Scientist: The binder covers a patch of strands and loops, rich in arginine and lysine, on a LytTR family transcriptional regulator DNA-binding domain-containing protein from a Chloroflexota bacterium.

The target is: MKLDKFVVKPEPGKGVFLDLREIYYIEAEGDDCLFRTARKRRYRHIEPLNEVEARLPSPPFFRIHRSYIVNLNRARELRARGERDSEIKLDPPVNKVLPVSRTAYTELRKLLGI

The starting minibinder, our first parent sequence, is: NEDERILNEAEREKRVDKLIKKYGKKLSSDALRERFRRRFVQDVESALANGTELDYFDLKDIAKGALFDVRR

This is the structural model for those sequences.
Amino acid sequence: MKLDKFVVKPEPGKGVFLDLREIYYIEAEGDDCLFRTARKRRYRHIEPLNEVEARLPSPPFFRIHRSYIVNLNRARELRARGERDSEIKLDPPVNKVLPVSRTAYTELRKLLGI
Amino acid sequence: NEDERILNEAEREKRVDKLIKKYGKKLSSDALRERFRRRFVQDVESALANGTELDYFDLKDIAKGALFDVRR
């Protein structure tokens, strides 16, 4: 069975079901991470980013940086200015610009056929 | 954290004005600064129309996105 949701756990014993399509990106915060959606502030989740990465479908979720996982279905523009200056801009209303690591950029280009 | 508090209209307008000045200094011409201002204001208004709750970090994200757009 495949869920179209991720259960975010802001604290032990509590779960918030987020639709995968509503997640724009996930940011590392110490041993925890923060999920960003369009309307709500960030949702805290008690697992580190590498554990979350292992549990998300890929694609469309992609580890772009040691601190970020992005939902590529919410990506607006990928811009490279050399391998070290790569960035990805997310869809409105989030509009956030995130760094893409050198290794991730190479892998992302292969994934996207570009 | 005070920067994570949702901004009322007056607080938001003050922060938007400050961010216009702060990031406008990074642009090389008045034309780019005006394009940035317009894009940033439009993106803030669009987020509000979408029902997005905005704190200070959200405004900074939107501003950097507008910078991204004008620095093509």

Colleague: All the structures and binding effects we discuss are predicted by computation, and none is measured.

Scientist: What happens with D43→L/D69→Y in the binder?

Colleague: That candidate is far less likely to bind, by the model, and has no reliable placement. In the parent sequence, D43 grazes target N95, while D69, in helix 3, forms a salt bridge with target K89. Tyrosine lacks that charge, a plausible cost, though the two substitutions cannot be separated.

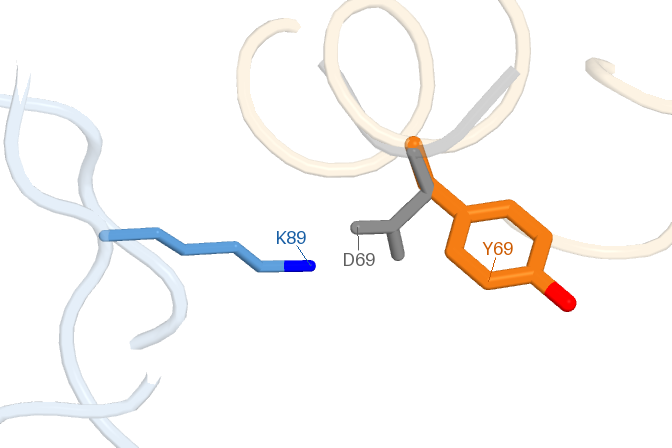
D69→Y is overlaid on the parent pose near target K89, with the old side chain gray, the new one orange and target residues blue. Only one of the repeated predictions is pictured each time, with dashes for its possible hydrogen bonds; the description keeps to bonds found in a majority of the models.

Scientist: And D61→A/D69→M?

Colleague: Predicted binding becomes much less likely, with no settled pose. Binder D61, also in helix 3, packs against target K96 and pairs with its charge. Both substitutions remove a lysine's acidic partner, which may explain the drop.

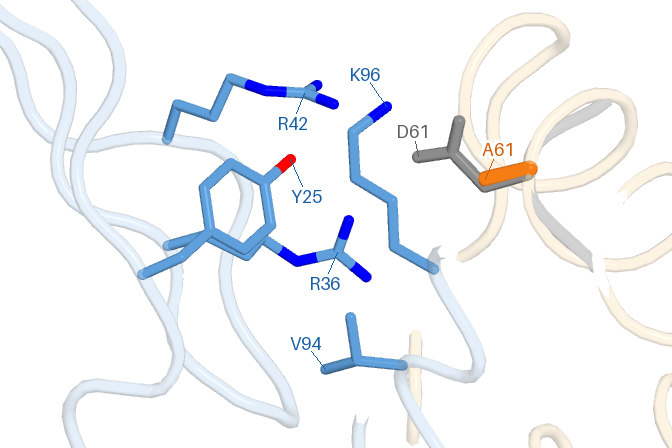
D61→A is overlaid on the parent pose among target Y25, R36, R42, V94 and K96.

Scientist: What about I6→L/G51→A, in the binder's loops?

Colleague: The model rates it less likely to bind. Position 6 has no lasting target contact either way. Position 51 shifts its faint contact from target R39 to A38, and binder T52 loses its hydrogen bond to the A38 backbone, suggesting a disturbed loop.

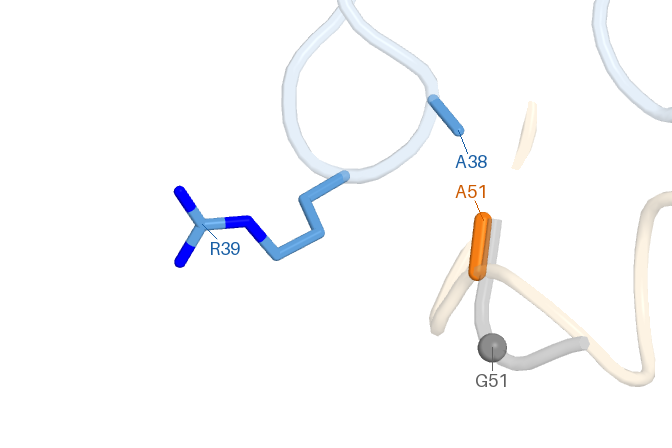
G51→A appears beside target A38 and R39.

Scientist: How does D61→Q/I62→E fare?

Colleague: It is far less likely to bind, by the model, and its position is uncertain. Glutamine cannot keep the salt bridge to target K96. Glutamate puts a charge where isoleucine skims target P93, V94 and N95, a partly nonpolar loop. Either could hurt.

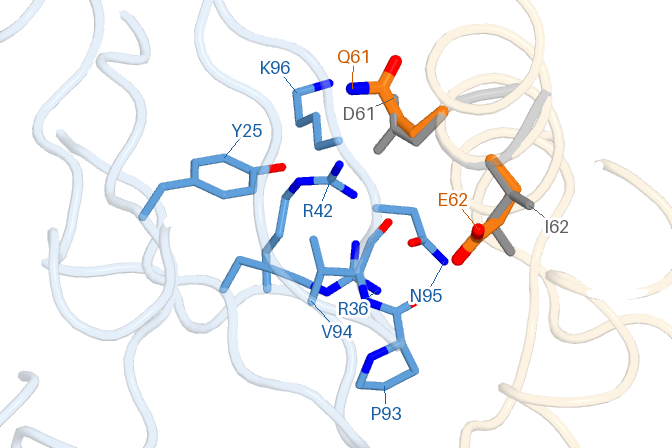
D61→Q/I62→E is overlaid on the parent pose with target Y25, R36, R42, P93, V94, N95 and K96.

Scientist: What does D69→E/R71→I do?

Colleague: The computed chance of binding falls sharply, leaving no dependable pose. Glutamate keeps the charge, but its extra length may fit target K89 poorly. Binder R71 only brushes target R79 and R81, yet its replacement could contribute too.

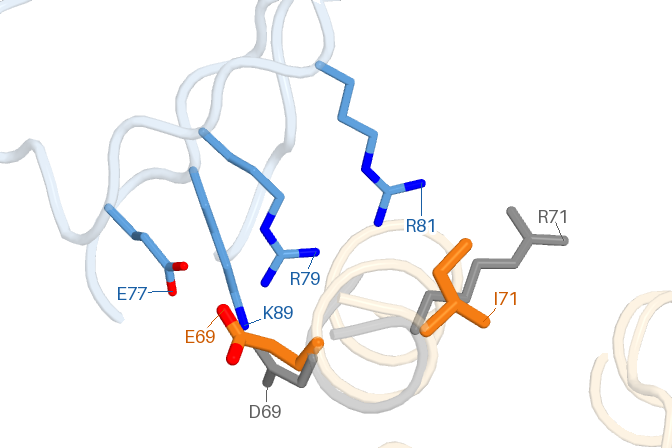
D69→E/R71→I is overlaid on the parent pose with target E77, R79, R81 and K89.

Scientist: And E53→Q alone?

Colleague: Binding is about equally likely, by the model, so the parent sequence stays. This loop residue trades a backbone hydrogen bond with target R39 for a slight touch on K40. Its charge seems dispensable here.

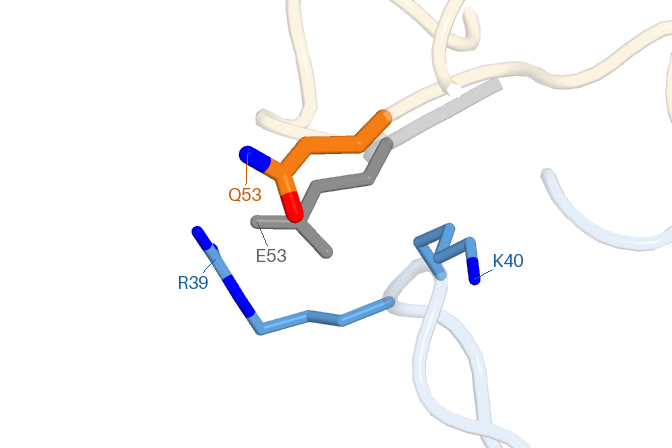
E53→Q appears with target R39 and K40.

Scientist: What comes of E4→A/D43→P/D58→Y/F68→H?

Colleague: The model finds it much less likely to bind and cannot place it reliably. In the parent's helix 3, D58 pairs with target R36, and F68 lies against target E77, R79, K89 and V97. Binder E4 and D43 only graze target R41 and N95, respectively. Lost charge, a smaller, more polar ring, or proline disrupting helix 2 could each matter.

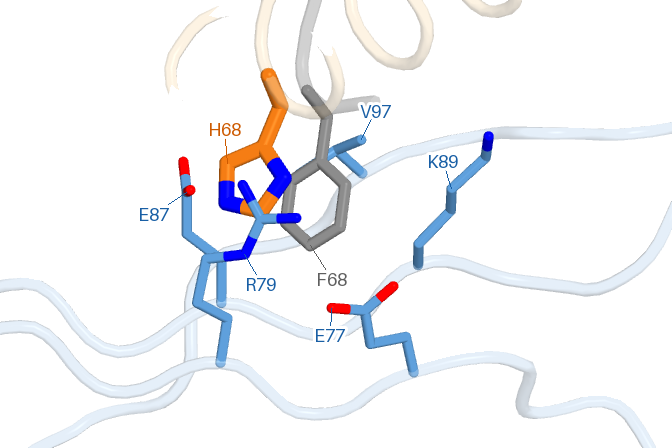
F68→H is overlaid on the parent pose among target E77, R79, E87, K89 and V97.

Scientist: How about I6→L/R72→Q?

Colleague: The predicted likelihood of binding hardly moves, and neither substitution is kept. Position 6 still makes no steady contact. Binder Q72 just brushes target R79, giving up both arginine's salt bridge to target E77 and its like charge near R79. Those effects may cancel.

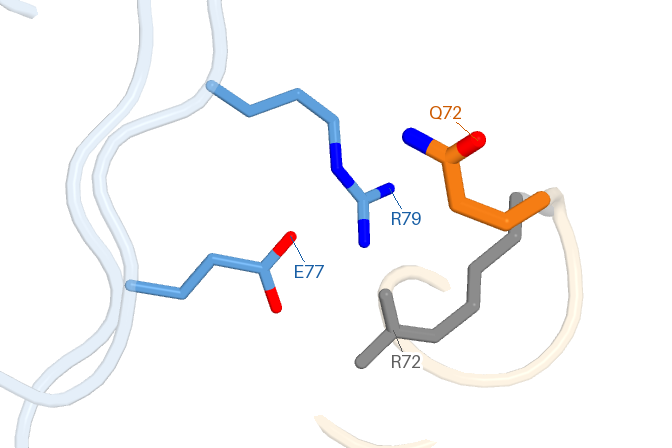
R72→Q appears with target E77 and R79.

Scientist: And G51→N?

Colleague: That is less likely to bind, by the model. The light contact with target R39 persists, and binder D61 even gains a salt bridge to target R36, so contacts do not explain it. Since the alanine candidate also falls, this loop may need glycine's backbone freedom.

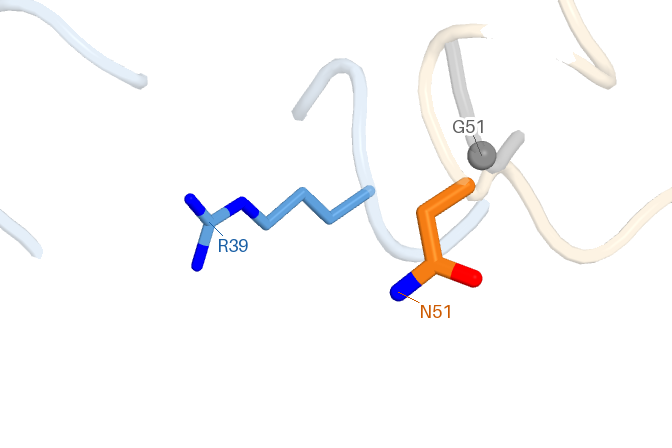
G51→N appears beside target R39.

Scientist: What happens with S46→G/T52→M?

Colleague: This candidate is more likely to bind, by the model, and becomes the parent sequence. Threonine's hydrogen bond to target A38 gives way to methionine packing against A38, P93 and V94. A flexible, nonpolar side chain plausibly suits that patch. Position 46, in helix 2, has no stable contact before or after, though it could act indirectly.

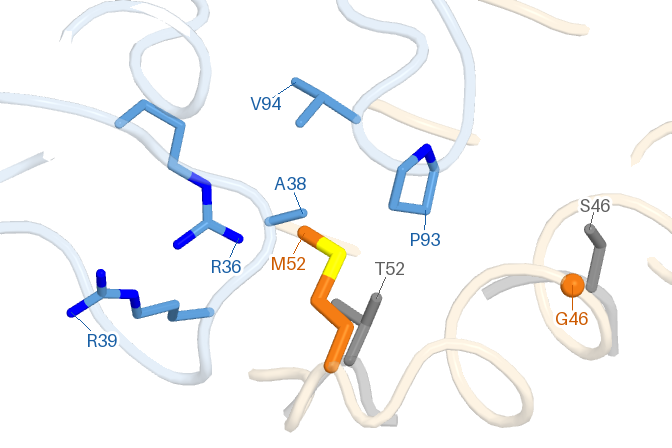
S46→G/T52→M appears with target R36, A38, R39, P93 and V94.

Scientist: From there, what about M52→D/K64→D?

Colleague: Modelled binding becomes far less likely. Binder D52 only skims target A38 and P93, while position 64 grazes target V97 as before. Binder D58 gains packing on target K40, and D61 a salt bridge to target R36, but these apparently cannot compensate. Lost methionine packing is a likely cause, though it is not isolated.

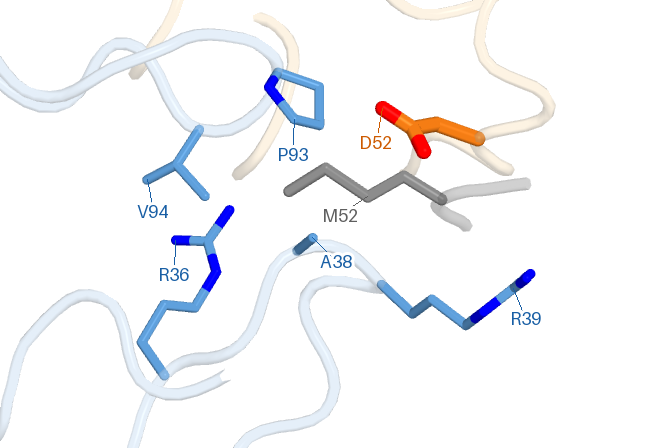
M52→D appears with target R36, A38, R39, P93 and V94.

Scientist: And R39→H/I62→V in the binder?

Colleague: The model sees binding as roughly as likely, so the parent sequence stands. Histidine removes a positive charge near target K89 and makes no lasting contact. Valine keeps isoleucine's light touch on target P93, V94 and N95, consistent with a conservative swap.

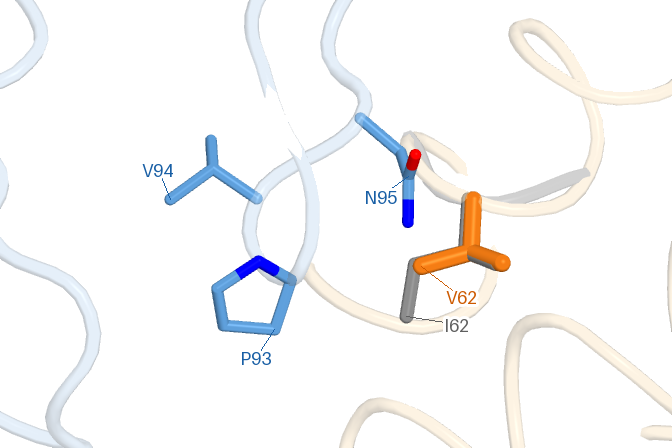
I62→V appears beside target P93, V94 and N95.

Scientist: How does F57→Y/F68→M/D69→E/R72→K do?

Colleague: It comes out much less likely to bind in the prediction, with no trustworthy pose. Binder F57 has no steady contact to lose, but F68 rests on target E77, R79, E87, K89 and V97, while D69 and R72 pair with target K89 and E77. The charges are preserved, so ring shape or side-chain reach may matter.

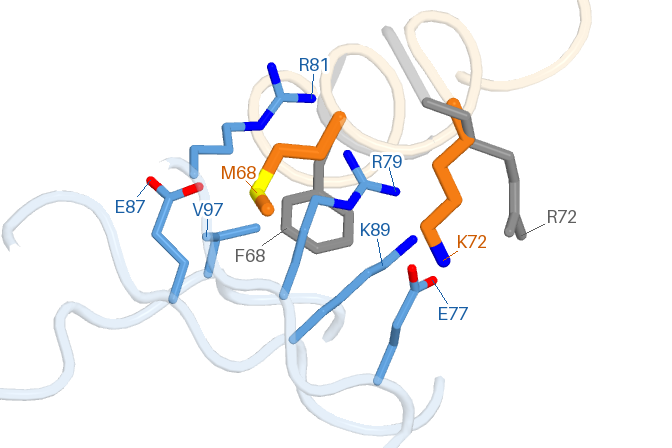
F68→M/R72→K is overlaid on the parent pose with target E77, R79, R81, E87, K89 and V97.

Scientist: What about R39→E/I62→L/F68→L/D69→N?

Colleague: By the model, binding is far less likely, and the arrangement is unresolved. Binder E39 might attract target K89, and L62 stays nonpolar. But L68 lacks the ring that covers the target's strands, and N69 cannot form a salt bridge with K89. Those losses are plausible causes.

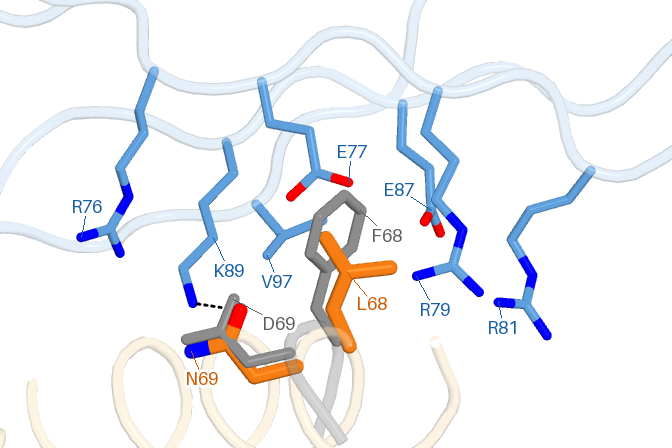
F68→L/D69→N appears with target R76, E77, R79, R81, E87, K89 and V97.

Scientist: And E4→Y/D43→N/N50→A/D55→G?

Colleague: The predicted chance of binding rises, and all four enter the parent sequence. Binder Y4 packs against target R41 and R42, where glutamate has no steady contact. Aromatic rings often lie well against arginine, though the credit may be shared. Position 43 still grazes target N95, position 50 still rests on target P93, and position 55 remains without steady contact. Binder G65 loses its backbone hydrogen bond to target K89.

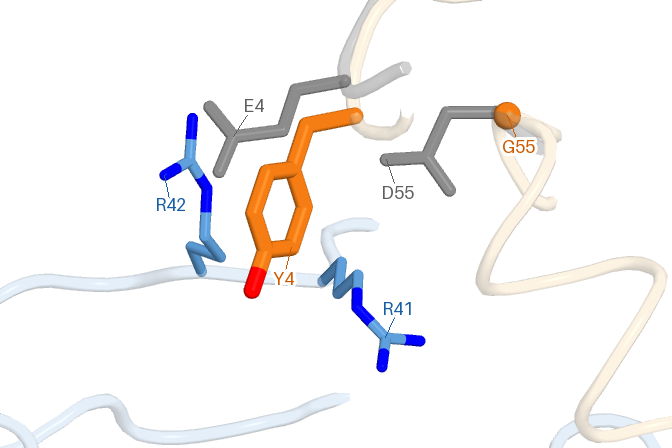
E4→Y/D55→G appears with target R41 and R42.

Scientist: What does F57→R do?

Colleague: It makes binding more likely, by the model, and is kept. Phenylalanine, in helix 3, brushes target R41, whereas arginine sits near the like charge of target K96, which does not explain a gain. Elsewhere, binder Y4 gains packing on target L34, and binder G51 and E53 form backbone hydrogen bonds with target K40. The benefit may come from that rearrangement.

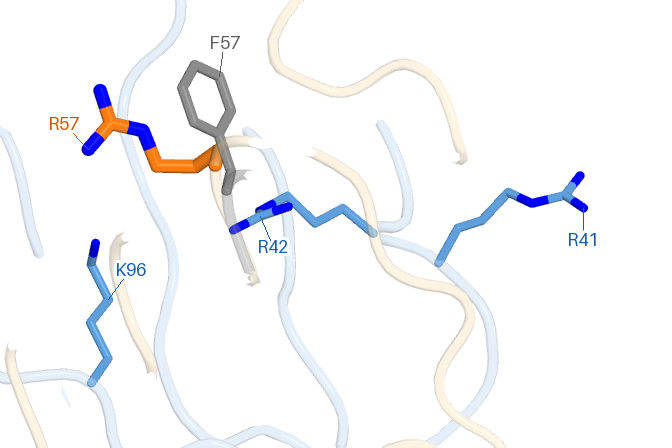
F57→R appears with target R41, R42 and K96.

Scientist: Which design is best overall?

Colleague: The one carrying E4→Y/D43→N/S46→G/N50→A/T52→M/D55→G/F57→R. By the model, it is far more likely to bind than the start, and its interface is confidently predicted.

Its sequence is: NEDYRILNEAEREKRVDKLIKKYGKKLSSDALRERFRRRFVQNVEGALAAGMELGYRDLKDIAKGALFDVRR

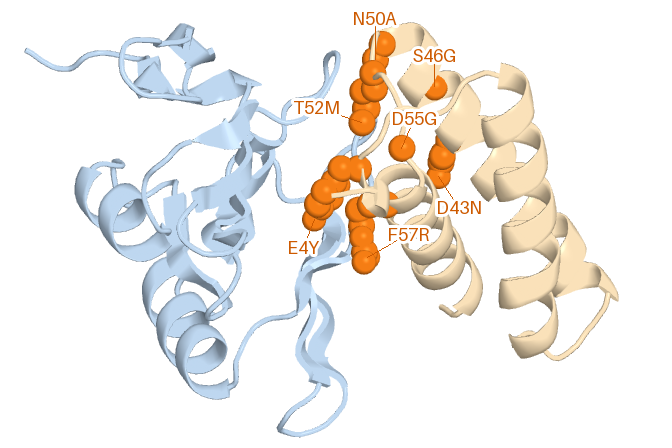
The final complex shows the target in pale blue and the binder in pale orange, with side chains that differ from the start as orange spheres.

Scientist: So what does this target want from a binder?

Colleague: The predictions favor aspartates along helix 3 facing the target's positive charges: D58 with R36 and R42, D61 with R42 and K96, and D69 with K89. They also favor packing, with aromatic F68 on the target strands around R79 and V97, nonpolar M52 on target A38, P93 and V94, and aromatic Y4 on target L34 and R42. Glycine at binder position 51 and arginine at 57 have support from single substitutions, while the other preferences are inferred from contacts and combined changes. The predictions argue against neutralizing those aspartates, lengthening D69 to glutamate, replacing F68, or putting an acid at binder position 52 or 62.